# Mutations in a nanobody against an HNH domain-containing protein

The target, an HNH domain-containing protein from Pseudomonadota (possibly one domain of it): MGLKRTEHFGVCTCCGRNTALTFHHLIPRKLHRRTAFKKKYSREELNQGIAVCRSCHNGIHDLYTEMQLAKQFASLTALLADPALQLHFAWVAKQK

The starting nanobody: EVQLVESGGRLVRTGGSLRLSCAASGFTISSALMGWFRQAPGKEREVVAAIDRSGGTTTHASFVKGRFTISRDNAKNTVYLQMNSLKPEDTAVYYCAALGRRRSTGGKLLAYWGQGTQVTVSS

Predicted complex (target, then binder):
Amino acid sequence: MGLKRTEHFGVCTCCGRNTALTFHHLIPRKLHRRTAFKKKYSREELNQGIAVCRSCHNGIHDLYTEMQLAKQFASLTALLADPALQLHFAWVAKQK
Amino acid sequence: EVQLVESGGRLVRTGGSLRLSCAASGFTISSALMGWFRQAPGKEREVVAAIDRSGGTTTHASFVKGRFTISRDNAKNTVYLQMNSLKPEDTAVYYCAALGRRRSTGGKLLAYWGQGTQVTVSS
């Protein structure tokens, strides 16, 4: 039995605000169809992601290309360690 | 050409004070989110403080709260870090950073980094 899509509200994993959430695939979804990614990763690994607010999600993709994200930032730990993203997330945390 | 040039780092004794400066050229600091980072030997670079484009909102890391203050002077296109009550743990290279958009990049978000200035706090 399939589950219906629901809205997600909660704490953004990147900025800490309690707000509406989106889902960020750690390996961006546009790459999942590529043969190299299908051979290198299981479906479970490709579907890994984090719950983040729209502003944090936008900053991730505004700073880095999908290939950069897949190669350098395919974990929450890597995203949170990146100085440019740290600056962006700190700014988002102060927004309403 | 965007440049960020930090200055003011030196050797100081525990309990001392220091003001770091970050002179920006090639853009106006009021158009960017500005920040200070530090990197101690063998450690990852970490955010110390940030100031938003309006200058009305500042953020300081918990490990420096009450001791360090970020500020800016738009007329000099310069960002500052006032560092008080310095501890040996504050020994690091301090970097200025800017995060902003430029028309020439189609609105993409870009990060710029300075070369860093060394702060050494002796016991």

The site was largely helical. Nanobody Leu33, Phe37 and Leu99 gathered around target Leu87, while framework residues covered target Pro83. On one flank, CDR2 lay against target Lys94; on the other, CDR3 met target Asp62 and Leu63. Numbering is sequential along each chain and follows no antibody scheme. All structures and binding outcomes here were computed, not measured.

## Round 1: Gly35Glu

Gly35Glu, in CDR1, was a probable impairment to predicted binding. The glycine had only grazed target Leu87, and the glutamate variant could not be placed with confidence. A carboxylate beside that leucine would presumably shed water without finding a partner.

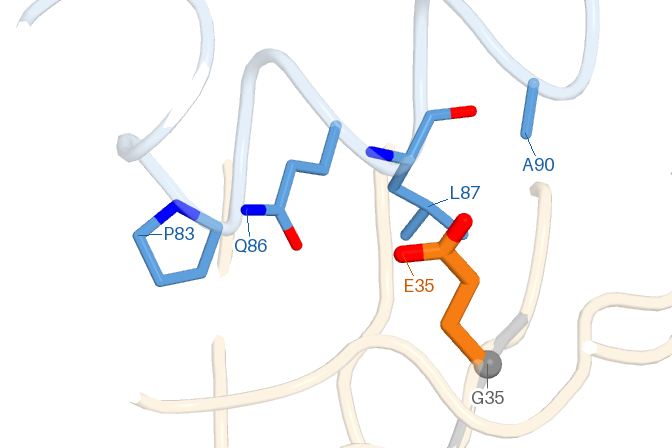
Gly35Glu laid onto the earlier pose, with the old residue gray, the new one orange, and target Pro83, Gln86, Leu87 and Ala90 blue. These views use one predicted model apiece and draw its polar contacts as dashes; the description keeps to bonds found in a majority of the models.

## Round 2: Thr59Val

Thr59Val, in CDR2, was expected to strengthen the complex greatly, and it became the baseline. Threonine had rested against target Lys94; valine kept that contact and added target Ala90. The two side chains are nearly the same shape, so exchanging a hydroxyl for a methyl probably suited the nonpolar surface of the alanine and the lysine's stem.

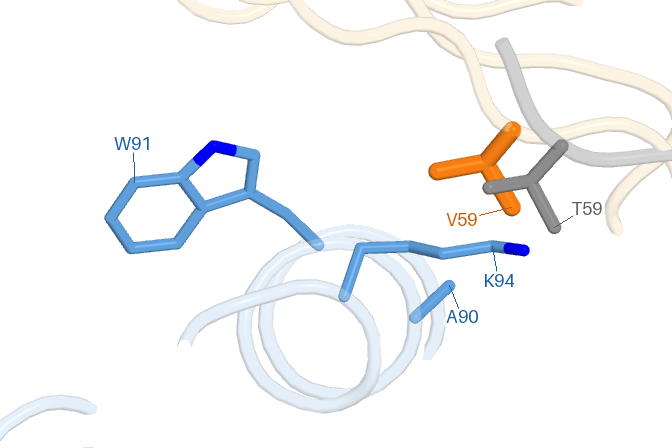
Thr59Val beside target Ala90, Trp91 and Lys94.

## Round 3: Leu33Trp/Val59Tyr

In the model, Leu33Trp/Val59Tyr rendered the binder far less sticky toward the target. Leu33 in CDR1 had lain against target Leu87 and Trp91, and Val59 against target Ala90 and Lys94. With both enlarged, no reliable complex emerged. Crowding is plausible, but neither ring can be blamed alone.

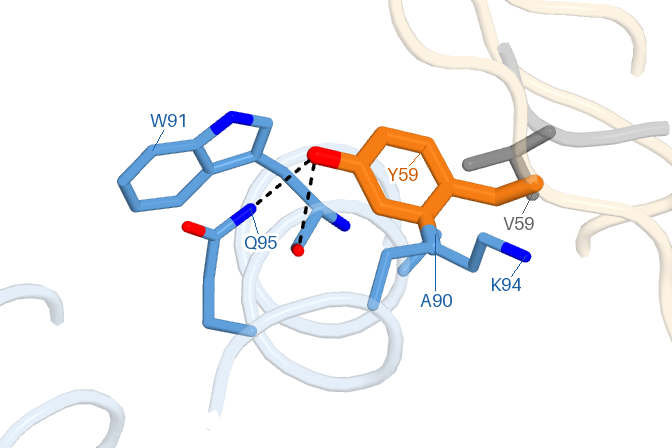
Val59Tyr with target Ala90, Trp91, Lys94 and Gln95.

## Round 4: Ala50Asp

For Ala50Asp, predicted affinity fell far below the baseline. This CDR2 alanine had brushed target Leu87, and aspartate left the binding mode uncertain. The likely cost was burying a charge beside a hydrophobic side chain.

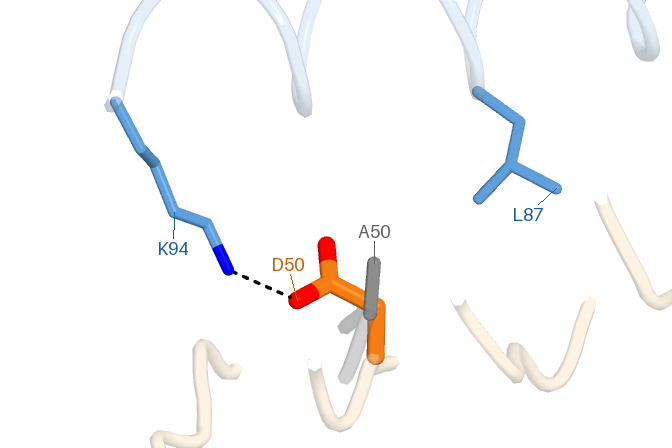
Ala50Asp near target Leu87 and Lys94.

## Round 5: Arg101Thr

With Arg101Thr in place, computed binding fell sharply. Arg101 in CDR3 had formed a salt bridge with target Asp62, which a short, neutral threonine cannot replace. The variant had no convincing placement, suggesting that the charge pair helped anchor the loop.

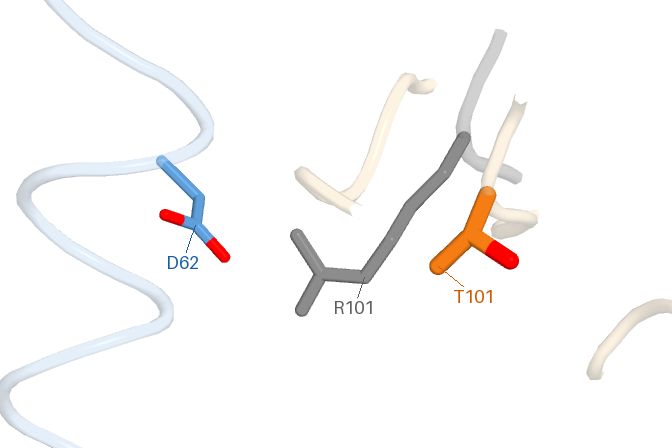
Arg101Thr and target Asp62.

## Round 6: Thr57Glu/Leu109Ile

Thr57Glu/Leu109Ile came out as a large predicted impairment. In CDR2, Thr57 had leaned on target Lys94, which glutamate scarcely reached despite its complementary charge. In CDR3, Ile109 still met target Asp62 and Leu63 but lacked the leucine's main-chain hydrogen bond to Asp62. Nanobody Leu99 also shifted from target Leu63 to Leu87. Either mutation could have carried the cost.

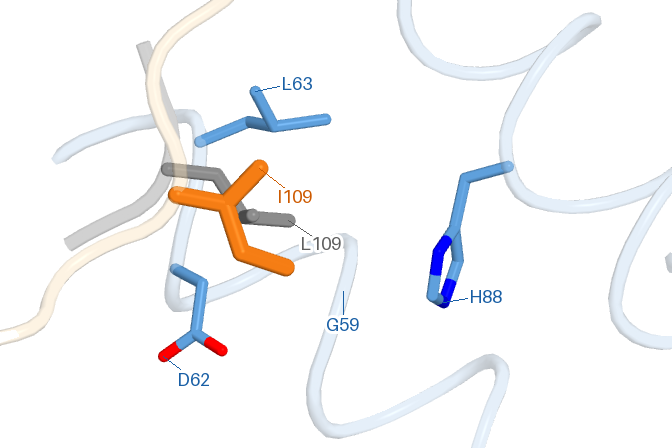
Leu109Ile among target Gly59, Asp62, Leu63 and His88.

## Round 7: Ala97Ile

Ala97Ile, at the base of CDR3, was expected to weaken the complex greatly. Alanine had hardly touched target Leu87, whereas isoleucine pressed against target Pro83, Ala84 and Leu87, and nanobody Val47 and Ala50 gained contacts too. However, nanobody Leu99 lost target Leu63, and Leu109 lost its main-chain bond to target Asp62. The added bulk may have levered CDR3 out of a more valuable position.

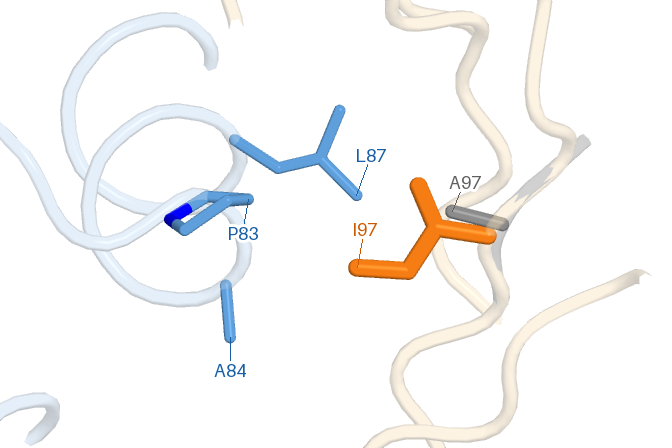
Ala97Ile beside target Pro83, Ala84 and Leu87.

## Round 8: Lys108Arg

Lys108Arg rendered the modelled binder stickier, and it joined Val59 in the baseline. The CDR3 lysine had only skimmed target His61, Asp62 and Thr65, while arginine made a hydrogen bond to the backbone of His61. Since the charge was unchanged, the gain probably came from the reach and geometry of the guanidinium group.

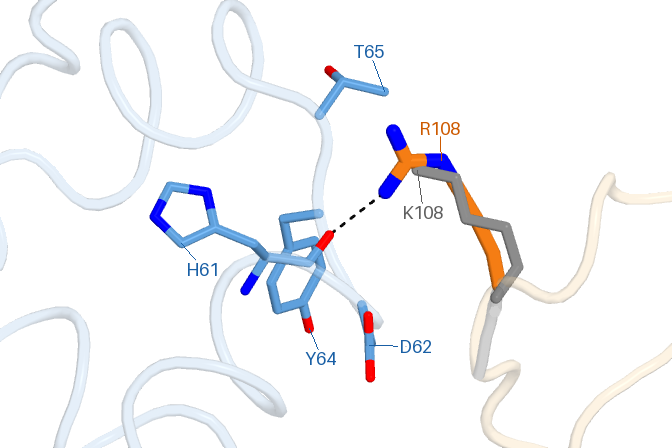
Lys108Arg with target His61, Asp62, Tyr64 and Thr65.

## Round 9: Gly35Ser

For Gly35Ser, predicted affinity dropped steeply. Where glycine had sat just within reach of target Leu87, serine gave no trustworthy complex. Both substitutions here suggest little tolerance for a polar side chain, though the contacts do not explain why one so small cost so much.

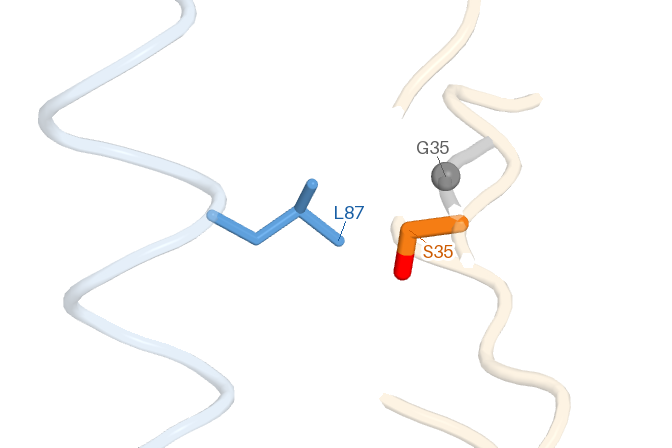
Gly35Ser next to target Leu87.

## Round 10: Leu33Ile/Arg108Gly

With Leu33Ile/Arg108Gly in place, computed binding fell a long way, and the pose became uncertain. The pair reshaped the side chain that had fitted target Leu87 and Trp91 and removed the one bonded to target His61. Their separate costs could not be told apart.

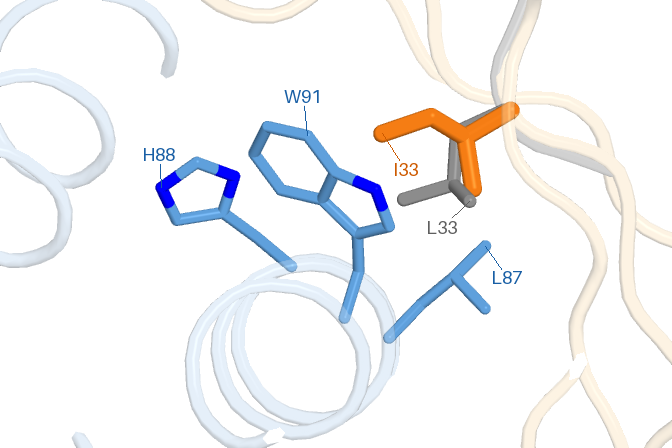
Leu33Ile laid onto the earlier pose, with target Leu87, His88 and Trp91.

## Round 11: Asp52Met

Asp52Met, in CDR2, was a severe impairment in the prediction. Aspartate had lain against target Trp91, and the methionine variant found no dependable orientation. Methionine often suits an aromatic neighbour, but the indole also carries an NH, and this spot may prefer a short polar partner.

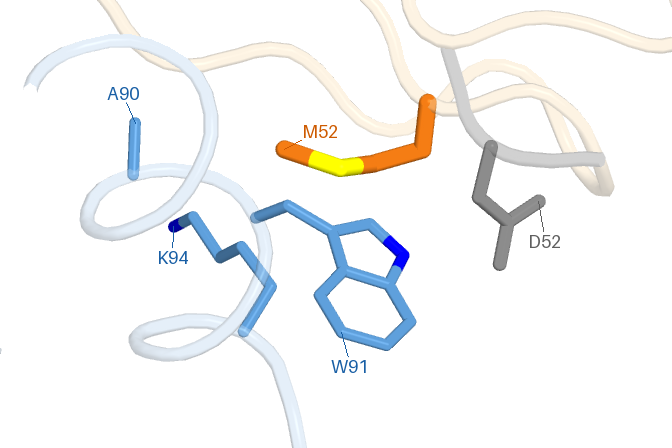
Asp52Met near target Ala90, Trp91 and Lys94.

## Round 12: Leu99His

Leu99His was expected to weaken the complex substantially. This CDR3 leucine had contacted target Leu63 and His88, and with histidine the partners could not be confidently assembled. A flat, polar ring was probably a poor substitute for the aliphatic packing.

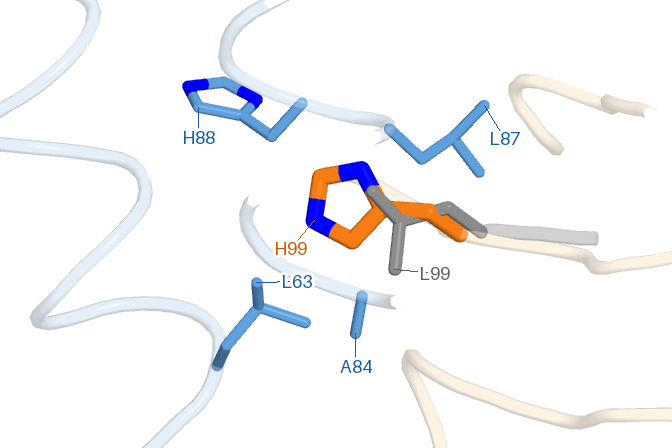
Leu99His among target Leu63, Ala84, Leu87 and His88.

## Round 13: Arg108Ser

Arg108Ser left the modelled binder less sticky. Serine gave up the hydrogen bond to the backbone of target His61 and made only glancing contact with target Asp62. This supported the idea that the position needs a long hydrogen-bond donor.

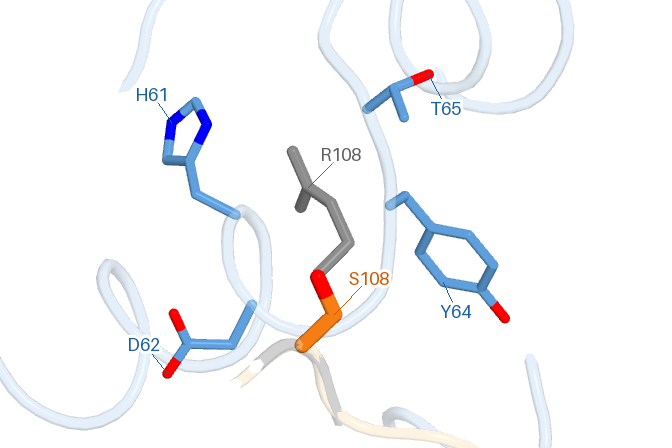
Arg108Ser with target His61, Asp62, Tyr64 and Thr65.

## Round 14: Val59Leu

For Val59Leu, predicted affinity fell far below the baseline. Valine had fitted against target Ala90 and Lys94, whereas leucine yielded no reliable pose. Hydrophobicity alone was apparently insufficient, and the compact, beta-branched shape seemed to matter too.

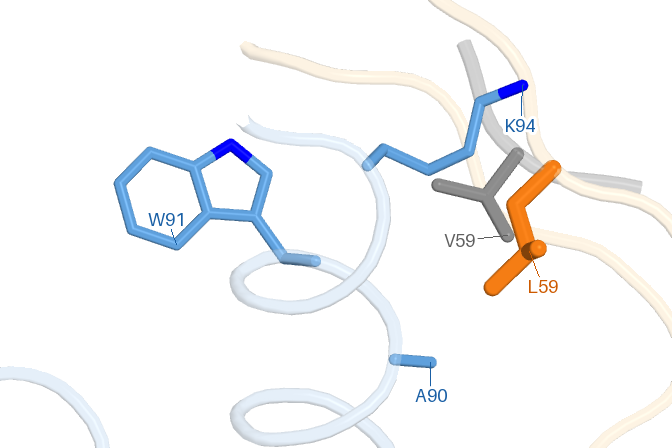
Val59Leu beside target Ala90, Trp91 and Lys94.

## Round 15: Gly100Arg/Ala111Leu

With Gly100Arg/Ala111Leu in place, computed binding rose, and both CDR3 mutations entered the baseline. Ala111 had barely reached target Ala84, while leucine covered both it and Pro83. Position 100 had no persistent target contact before or after. Elsewhere, nanobody Asp52 gained a hydrogen bond to target Trp91, and Arg108 added contact with target Leu63 and a bond to the backbone of target Tyr64, although nanobody Leu99 lost Leu63. The new leucine packing is a tempting explanation, but neither mutation was tested alone.

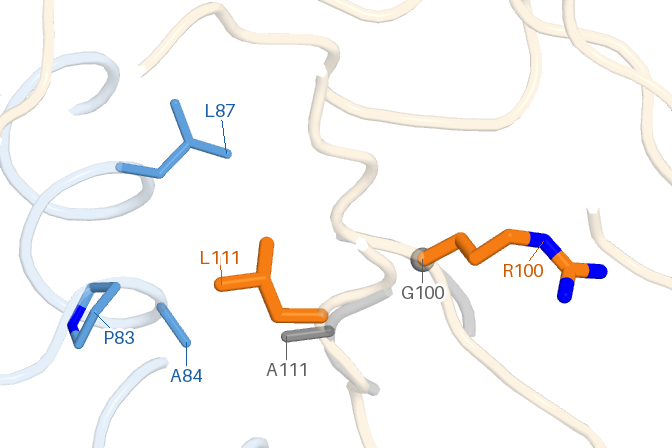
Ala111Leu and Gly100Arg with target Pro83, Ala84 and Leu87.

## Round 16: Leu99Ile

Leu99Ile was a large predicted impairment. Leucine had rested on target His88, but isoleucine met target Ala84 and Leu87 instead. Nanobody Asp52 lost its bond to target Trp91, and Arg108 and Leu111 lost their packing against target Leu63 and Pro83, respectively. Moving the branch point seems to have disturbed the seating of the whole interface.

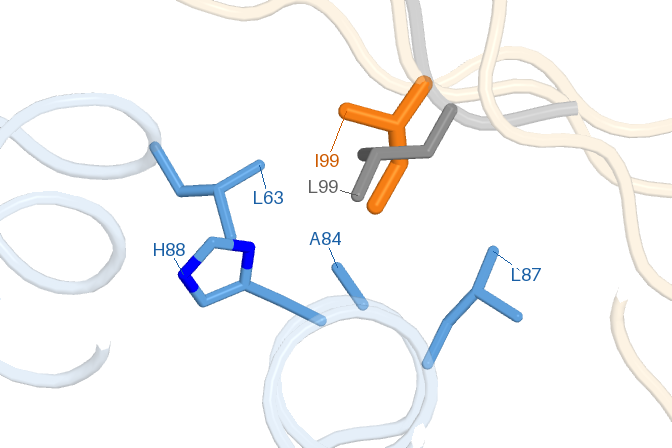
Leu99Ile among target Leu63, Ala84, Leu87 and His88.

## Thr59Val/Gly100Arg/Lys108Arg/Ala111Leu

The best design in the series, predicted to bind far better than the start: EVQLVESGGRLVRTGGSLRLSCAASGFTISSALMGWFRQAPGKEREVVAAIDRSGGTTVHASFVKGRFTISRDNAKNTVYLQMNSLKPEDTAVYYCAALRRRRSTGGRLLLYWGQGTQVTVSS

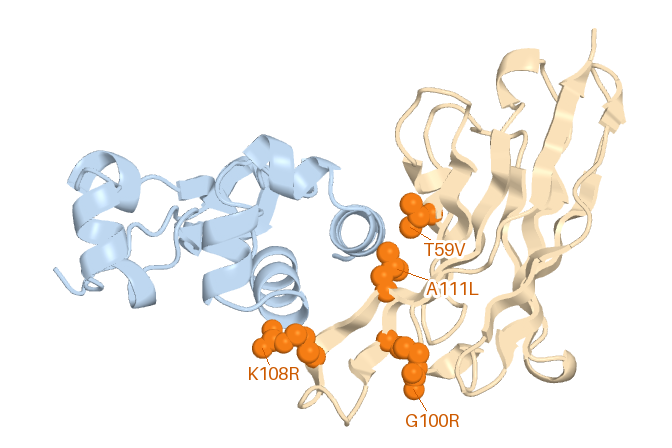
The final complex, with the target pale blue, the nanobody pale orange, and side chains that differ from the start as orange spheres.

The predictions favor a closely fitted hydrophobic centre: nanobody Leu33 on target Leu87 and Trp91, Leu99 on target His88, and Phe37, Leu111 and Trp113 around target Pro83. In CDR2 they favor short side chains, with Val59 on target Ala90 and Lys94, Thr57 beside that lysine, and Asp52 bonded to target Trp91. On the other flank they favor directed polar contacts from CDR3: Arg101 paired with target Asp62, the Leu109 main chain bonded to that same residue, and Arg108 reaching the target backbone at His61 and Tyr64.

They disfavor polar or charged replacements at nanobody positions 35 and 50, extra bulk at 59 and 97, and shortening Arg101 or Arg108. Even an isomer of Leu99 fared badly, and added contacts did not help when they came at the expense of the existing CDR3 fit.